Fitting a minibinder to a carboxymuconolactone decarboxylase-like protein

A phenylalanine sits in a helix near the start of our target's chain, offering an aromatic ring among smaller nonpolar side chains and scattered charges. The target is a carboxymuconolactone decarboxylase-like domain-containing protein from the Nitrospinae/Tectomicrobia group, and its partner is a 63-residue minibinder with three helices.

The target sequence, which may be one domain of the protein: MQKPPFIEALEKNAPELLPDAAKNVDFLNADTALPAKVKLLMAAMVDAIKSHPDGVKALVGMARQKGASEDEIKDTLRVVLAMDGMPGFVTATAAYQ

The starting binder: MSAYDEFKEVLRSIASEARRKGESKEKIKELLEDALDKFVDEKGFTPEEIIGFWLLIYEVLDE

A model of the two together, with the target as the first chain:
Amino acid sequence: MQKPPFIEALEKNAPELLPDAAKNVDFLNADTALPAKVKLLMAAMVDAIKSHPDGVKALVGMARQKGASEDEIKDTLRVVLAMDGMPGFVTATAAYQ
Amino acid sequence: MSAYDEFKEVLRSIASEARRKGESKEKIKELLEDALDKFVDEKGFTPEEIIGFWLLIYEVLDE
Repeated sequence: MQKPPFIEALEKNAPELLPDAAKNVDFLNADTALPAKVKLLMAAMVDAIKSHPDGVKALVGMARQKGASEDEIKDTLRVVLAMDGMPGFVTATAAYQ
Repeated sequence: MSAYDEFKEVLRSIASEARRKGESKEKIKELLEDALDKFVDEKGFTPEEIIGFWLLIYEVLDE
């Protein structure tokens, strides 16, 4: 499997940032003040608004693994529709891919 | 247990054993990368889904 180009770039130019980036992923996957599933769905909304459908698919998948129900995912998409309209909502449907 | 949690524990187990044997950090990194290849092959994750798994390697190396 190929190493992602951003990993290579960080290894060369700022390797100390790689563990720091991992801590952010840890935070999203941990039950803190908010359950992990909630934070992962919140992150998926950000990716939907930024037109990153691959990120939506990955983050919603992670949320499901943390116990997010299909009804909770549906509410998340509804929030994207309410706040961003059709562009974010269309991207958010990557949750079902 | 999520795939993220599962893989983190796999990496920690590999790193702990390798450190106990006195392996270099470079060798430990190779072992963790090999484990990622195997994990991804078994489960069929997409490139975006594995970004978190890649980052876990560097967290475990830094421990």

Every structure and every effect on binding here comes from computation, not experiment. Each mutant is built on the working design, the best binder so far, and compared with it. Changes are always in the binder, and target residues are labelled as such.

We begin with Y4E+K8R+D37A. In helix 1, Y4 lies against target V25, D26 and N29 and hydrogen-bonds to that aspartate, which also forms a salt bridge with binder K8. D37, in helix 2, touches target M1. The prediction for Y4E+K8R+D37A: a far worse binder. The mutant cannot be placed reliably on the target. One plausible cause is that an acid replaces the tyrosine right beside the negative charge of target D26.

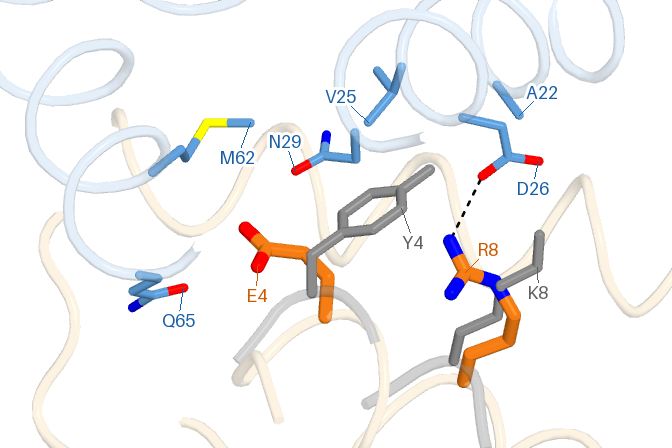
Y4E and K8R near target V25, D26 and N29, with old side chains in gray, new ones in orange and target residues in blue. The close-ups each come from a single predicted structure, whose polar contacts are dashed; some don't hold up in repeat predictions, and the text doesn't count them.

Next is V40A+E49D+E59K. V40, in helix 2, touches target M1. In helix 3, E49 meets target A58, while E59 rests on target A22, close to the like charge of target D26. What happens to predicted binding is that it goes down. K59 gains a salt bridge to target D26, but A40 only grazes its old partner and D49 has no lasting contact. The shorter side chains may lose more than the new charge pair supplies.

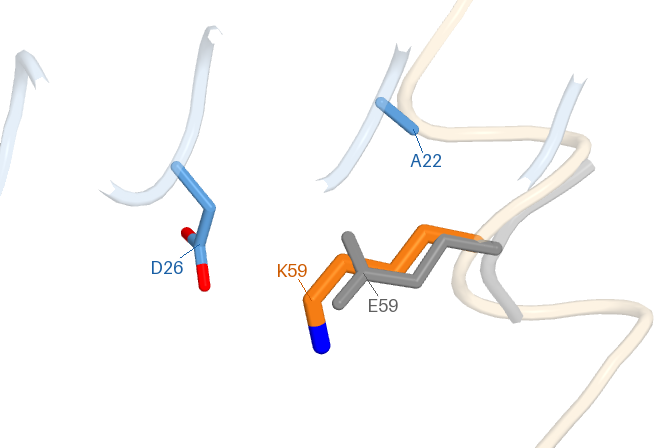
E59K beside target A22 and D26.

E33R+V40A+L55I trims V40 again, next to target M1. E33, in helix 2, pairs with target K3 near target E11, and L55, in helix 3, sits against target I7, A21 and A22. This variant is one to drop, as it is predicted to bind worse. R33 puts a positive charge by target K3, I55 trades target I7 for F6, and A40 keeps its contact. Turning an attraction into a repulsion is a likely contributor.

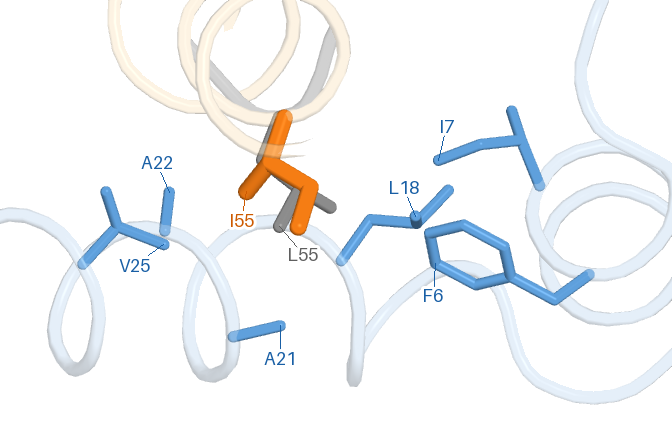
L55I among target F6, I7, A21 and A22.

D5E+K29E+E33I+E59M rearranges charges. D5, in helix 1, pairs with target K66, K29 in helix 2 with target E11, and E33 with target K3, while E59 neighbors target A22 and D26. Under these changes, modelled binding is essentially unaffected. E5 keeps its bridge, E29 pairs with target K3 but sits near the acidic target E11, I33 makes little contact, and M59 lies against target A22 and D26. Gains and losses may cancel.

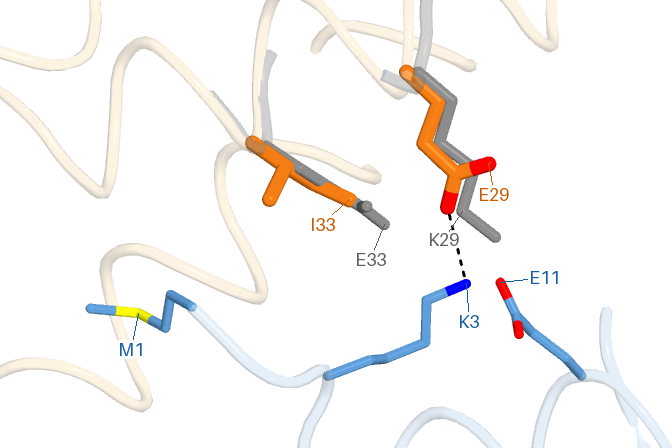
K29E and E33I with target M1, K3 and E11.

I51D puts an acid in helix 3, where isoleucine touches target F6, our opening phenylalanine. The computed result for I51D: no real change in binding, so the starting design stays. D51 still meets the ring, binder L55 now reaches it too, and binder T46 touches target K57. Position 51 apparently does not need to be nonpolar.

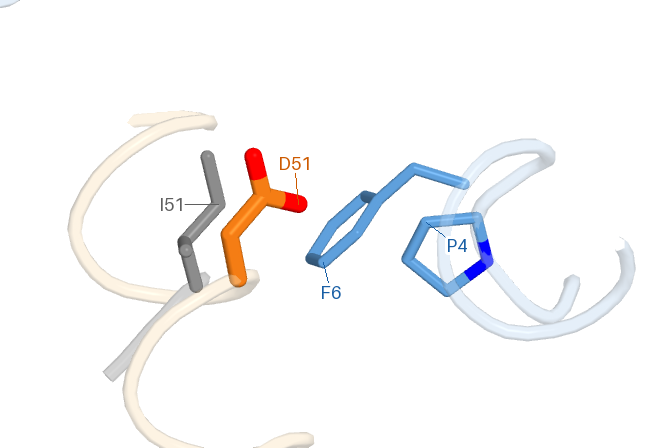
I51D beside target P4 and F6.

E59F replaces only the glutamate that rests on target A22 near target D26. What happens to predicted binding with E59F is that it goes up, and this becomes the working design. The ring spreads over target A22, K23 and D26, although Y4 loses its hydrogen bond to the target backbone and L55 leaves target A21. Broader packing and relief of charge repulsion probably both help. Lysine and methionine also removed the repulsion, but their companion changes could have hidden any benefit.

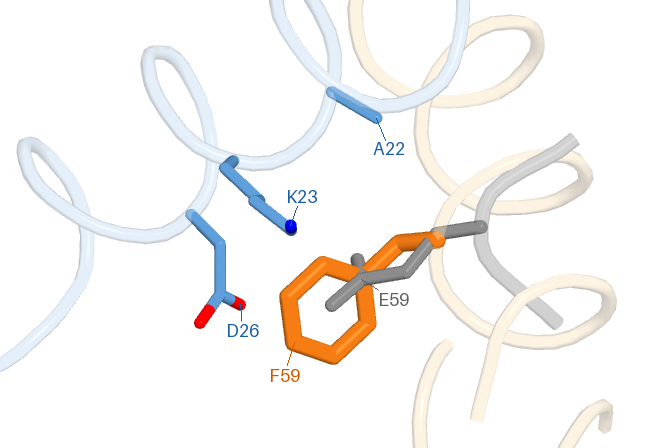
E59F with target A22, K23 and D26.

Y4T+D5L+K29G+E33D alters the tyrosine at target D26 and N29, along with the residues that form salt bridges to target K66, E11 and K3. Under this set, binding is expected to be far worse. No dependable bound arrangement emerges. Losing several polar partnerships could explain that, and glycine may also loosen helix 2.

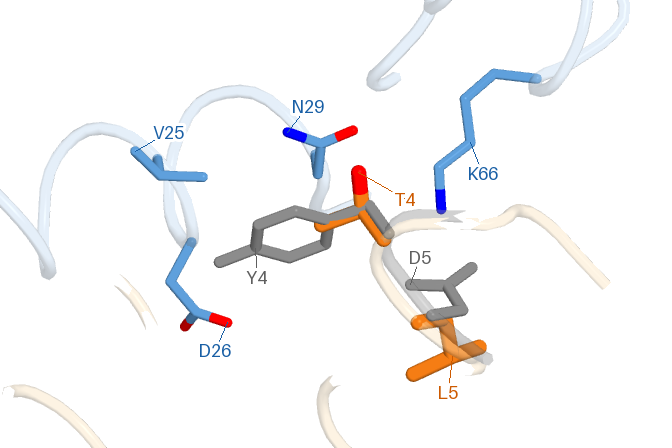
Y4T and D5L near target V25, D26, N29 and K66.

D37E lengthens an aspartate that, in the working design, hydrogen-bonds to the backbone of target M1. The forecast for D37E: about the same binding, and it is not adopted. E37 only brushes that methionine, while binder E48 gains a hydrogen bond to target H52. Either the old bond matters little or the new one compensates.

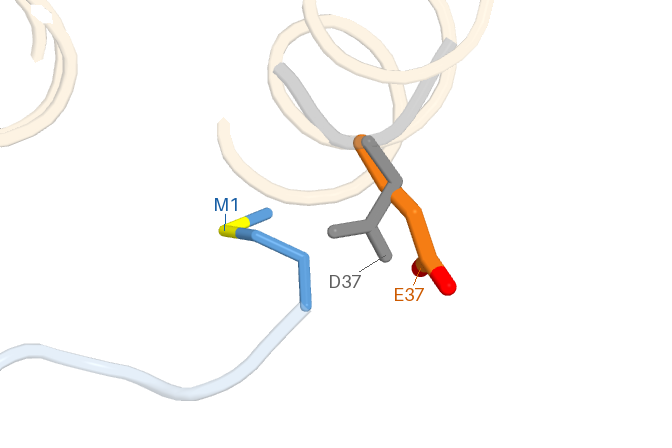
D37E next to target M1.

Y4T+E48R+W54Q changes the tyrosine at target D26 and N29 plus two helix 3 residues: E48, which touches target D54, and W54, which covers target K3, P4 and I7. What happens to modelled binding is that it falls a long way. T4 keeps target N29 but loses D26, Q54 touches target M1, P4 and I7, and R48 forms a salt bridge to target D47. That bridge seems poor compensation for two aromatic side chains.

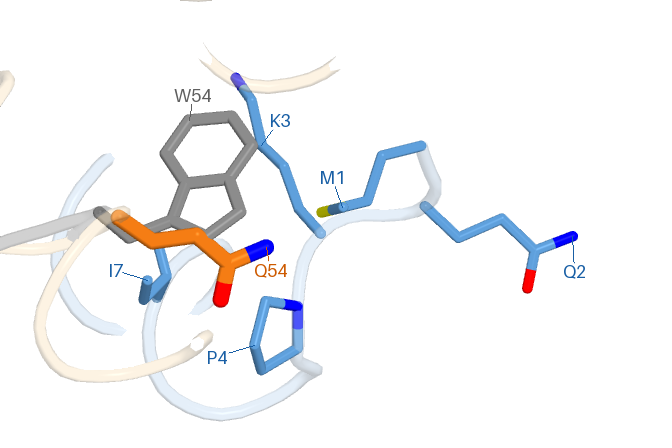
W54Q with target M1, K3, P4 and I7.

In A3D+D37E+L55W, the old A3 in helix 1 hydrogen-bonds through its backbone to target Q65, D37 bonds to target M1, and L55 touches target I7 and A22. This variant is a keeper, predicted to bind better, and all three changes carry forward. W55 spans target F6, I7, L18, A21, A22 and V25. D3 adds packing and further hydrogen bonding to target Q65, while E37 makes scant contact. Since D37E alone was neutral, the likely sources are the tryptophan covering a broad nonpolar patch, the new aspartate, or both.

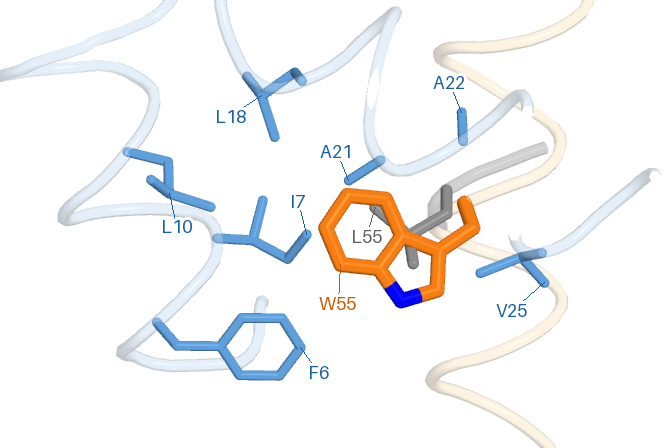
L55W among target F6, I7, L18, A21, A22 and V25.

I51D returns, with the isoleucine now sharing target F6 with binder W55. Under I51D, computed binding is about the same, and isoleucine stays. The aspartate keeps the ring contact, and binder E37 settles against target M1. Perhaps this position is exposed enough for a charge to remain in water.

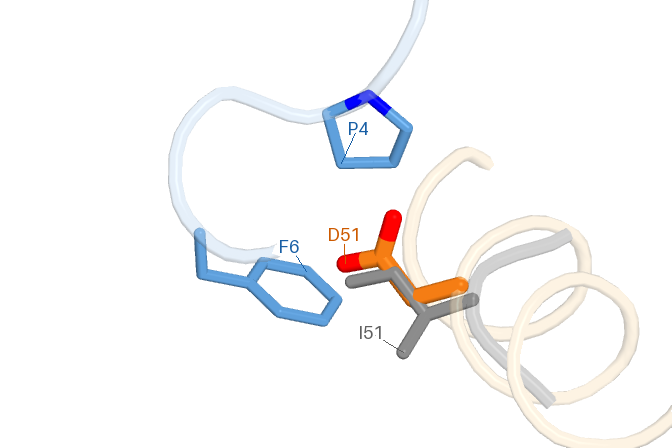
I51D near target P4 and F6.

K8P+E33R+E49Q+L56P replaces the salt-bridge partners of target D26 and K3, along with E49 and L56 in helix 3, which only skim target A58 and D26. The prediction for this mutant: a much worse binder. Its position on the target is too uncertain to read contacts from. Proline lacks the backbone hydrogen that holds a helix together, so damage to helices 1 and 3 is a reasonable guess.

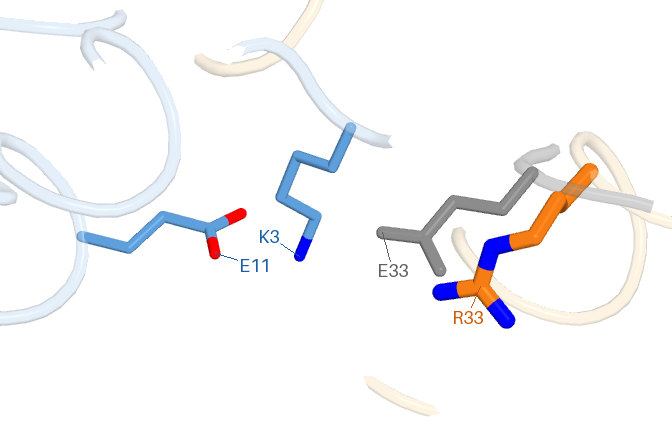
E33R near target K3 and E11, with the mutant laid onto the working design's pose.

Now Y4T comes alone, replacing the tyrosine that hydrogen-bonds to target D26 and leans on target N29. What happens to predicted binding is that it drops steeply. Threonine hardly reaches target N29 and Q65, and binder D62 loses a salt bridge to target K23. A hydroxyl apparently needs the ring's reach and bulk to serve here. Losing this tyrosine could also account for much of the damage in the earlier mutants that replaced it.

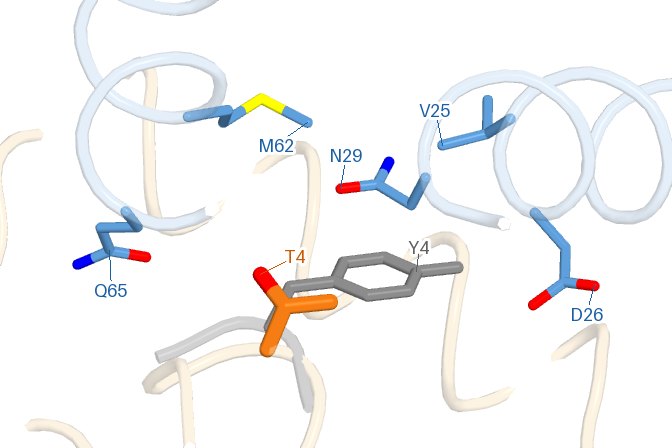
Y4T with target D26, N29 and Q65.

In F7L+K29Q+P47E+G52A, only K29 starts with a steady partner, pairing with target E11 while close to the like charge of target K3. F7 lies in helix 1, and P47 and G52 in helix 3. The variant is a keeper, expected to bind better, and becomes the working design. Q29 hydrogen-bonds to target E11 without the repulsion, A52 touches target M62, and L7 and E47 stay out of regular contact. Replacing glycine with alanine may also steady the helix, but no single change can claim the gain.

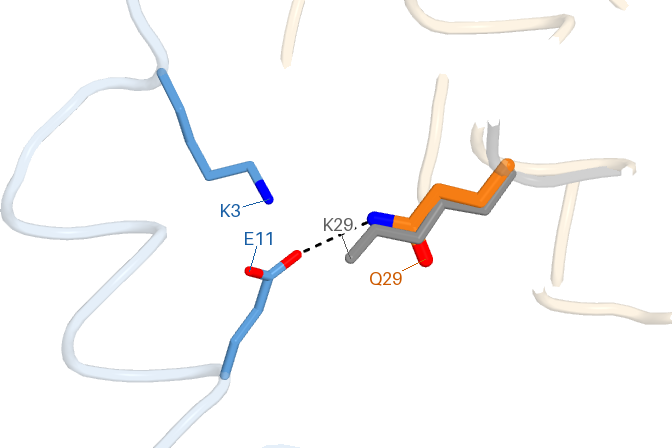
K29Q beside target K3 and E11.

S2T adds a methyl group to a loop serine lying against target Q65 and K66. Under S2T, modelled binding is worse. T2 keeps the same partners, but neighboring D3 loses its packing against target Q65. The branched side chain may nudge the start of helix 1 out of place.

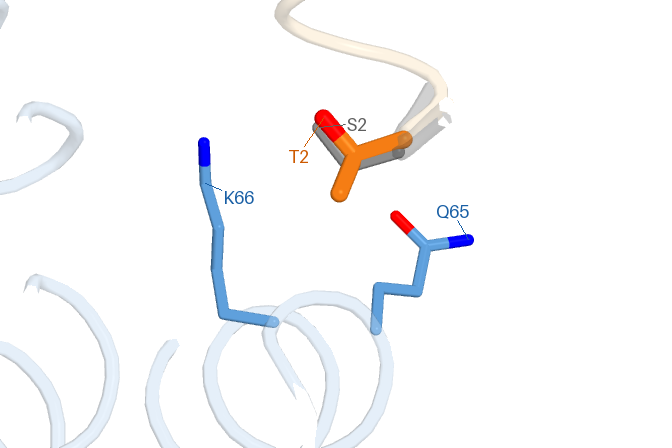
S2T with target Q65 and K66.

I51D is tried on this newer background, where isoleucine still touches target F6. The computed verdict on I51D: no appreciable change in binding, so it is left out. D51 holds the contact, W55 gains target L10, and A52 loses target M62. Small adjustments nearby seem to absorb the substitution.

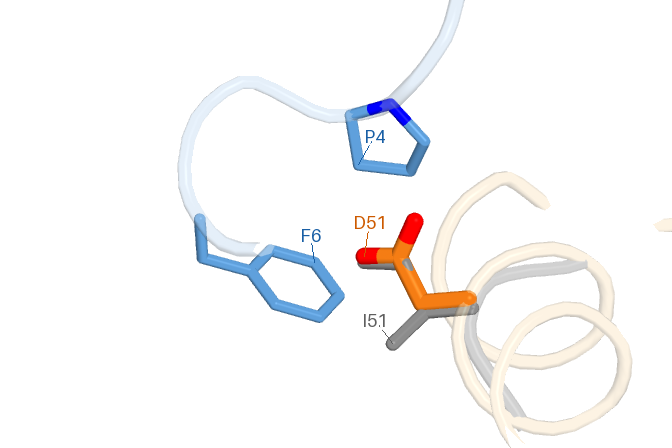
I51D alongside target P4 and F6.

D5E+I50V+I51L+Y58W makes conservative swaps. D5 pairs with target K66. In helix 3, I50 grazes target M1, I51 meets target F6, and Y58 lies on target I7 and L18 while hydrogen-bonding to target E11. What happens to expected binding is that it goes down. W58 touches the same residues but loses the hydrogen bond, the other new side chains keep their partners, and binder S2 leaves target K66. The missing hydroxyl is a suspect, though it is not tested alone.

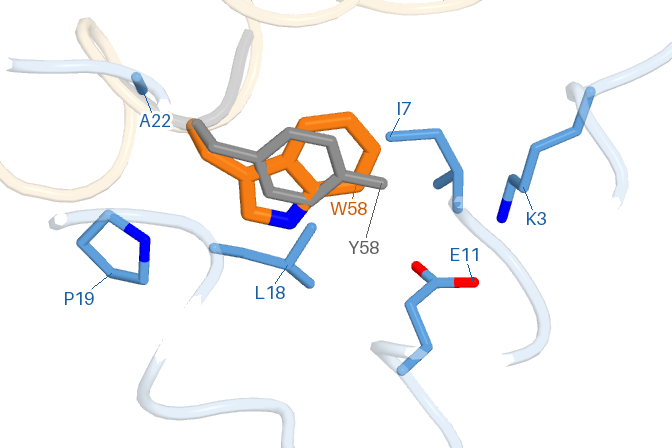
Y58W among target I7, E11 and L18.

K27R exchanges positive side chains at a helix 2 position with no lasting target contact. The K27R variant brings no predicted gain or loss to speak of, and is not kept. Arginine also stays clear of the target, which probably explains the result, although binder S2 loses touch with target K66.

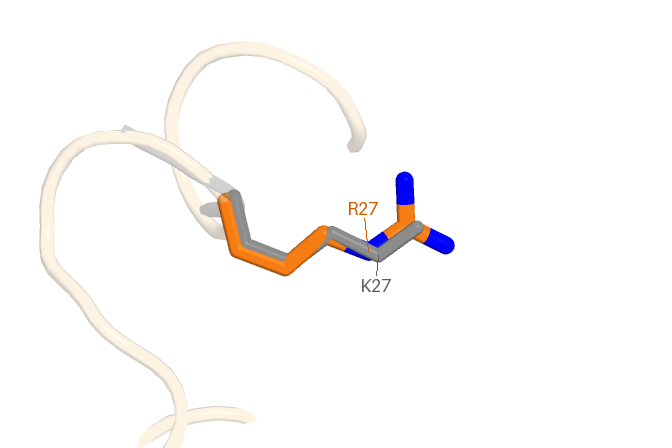
K27R, with no target residue close enough to draw.

The best design overall is therefore A3D+F7L+K29Q+D37E+P47E+G52A+L55W+E59F. It is predicted to bind far better than the start, and its interface is modelled with confidence.

Its sequence: MSDYDELKEVLRSIASEARRKGESKEKIQELLEDALEKFVDEKGFTEEEIIAFWWLIYFVLDE

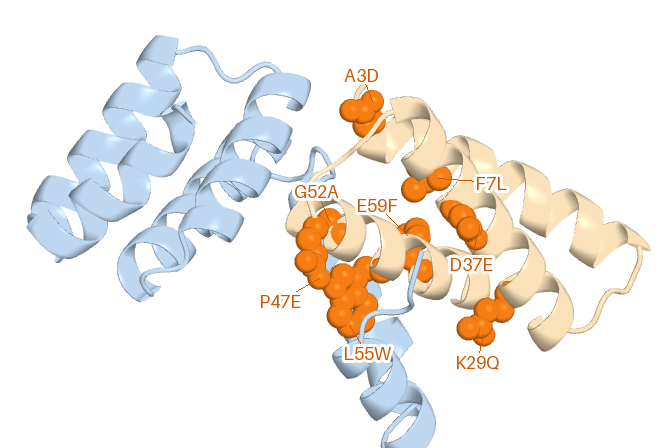
The whole final complex, with the target in pale blue, the binder in pale orange and side chains that differ from the start as orange spheres.

What the predictions favor against this target is an aromatic face on helix 3. W54 covers the target's opening residues, W55 spans the nonpolar patch around target F6, I7 and A22, Y58 combines packing with a hydrogen bond to target E11, and F59 lies over target A22, K23 and D26. Of these, only F59 has its benefit shown by a single change. In helix 1, the clearest requirement is Y4, with its reach to target D26.

Around that core, the predictions favor matched polar partners: S2 and D3 at target Q65, D5 at target K66, K8 at target D26, Q29 at target E11 and E33 at target K3. Most of these preferences rest on combined changes. Positions 27, 37 and 51 tolerate the single swaps tried. The computed results argue against shrinking Y4, putting threonine at position 2 or leaving an acid beside target D26, and, less directly, against a positive charge beside target K3 or prolines inside the contacting helices.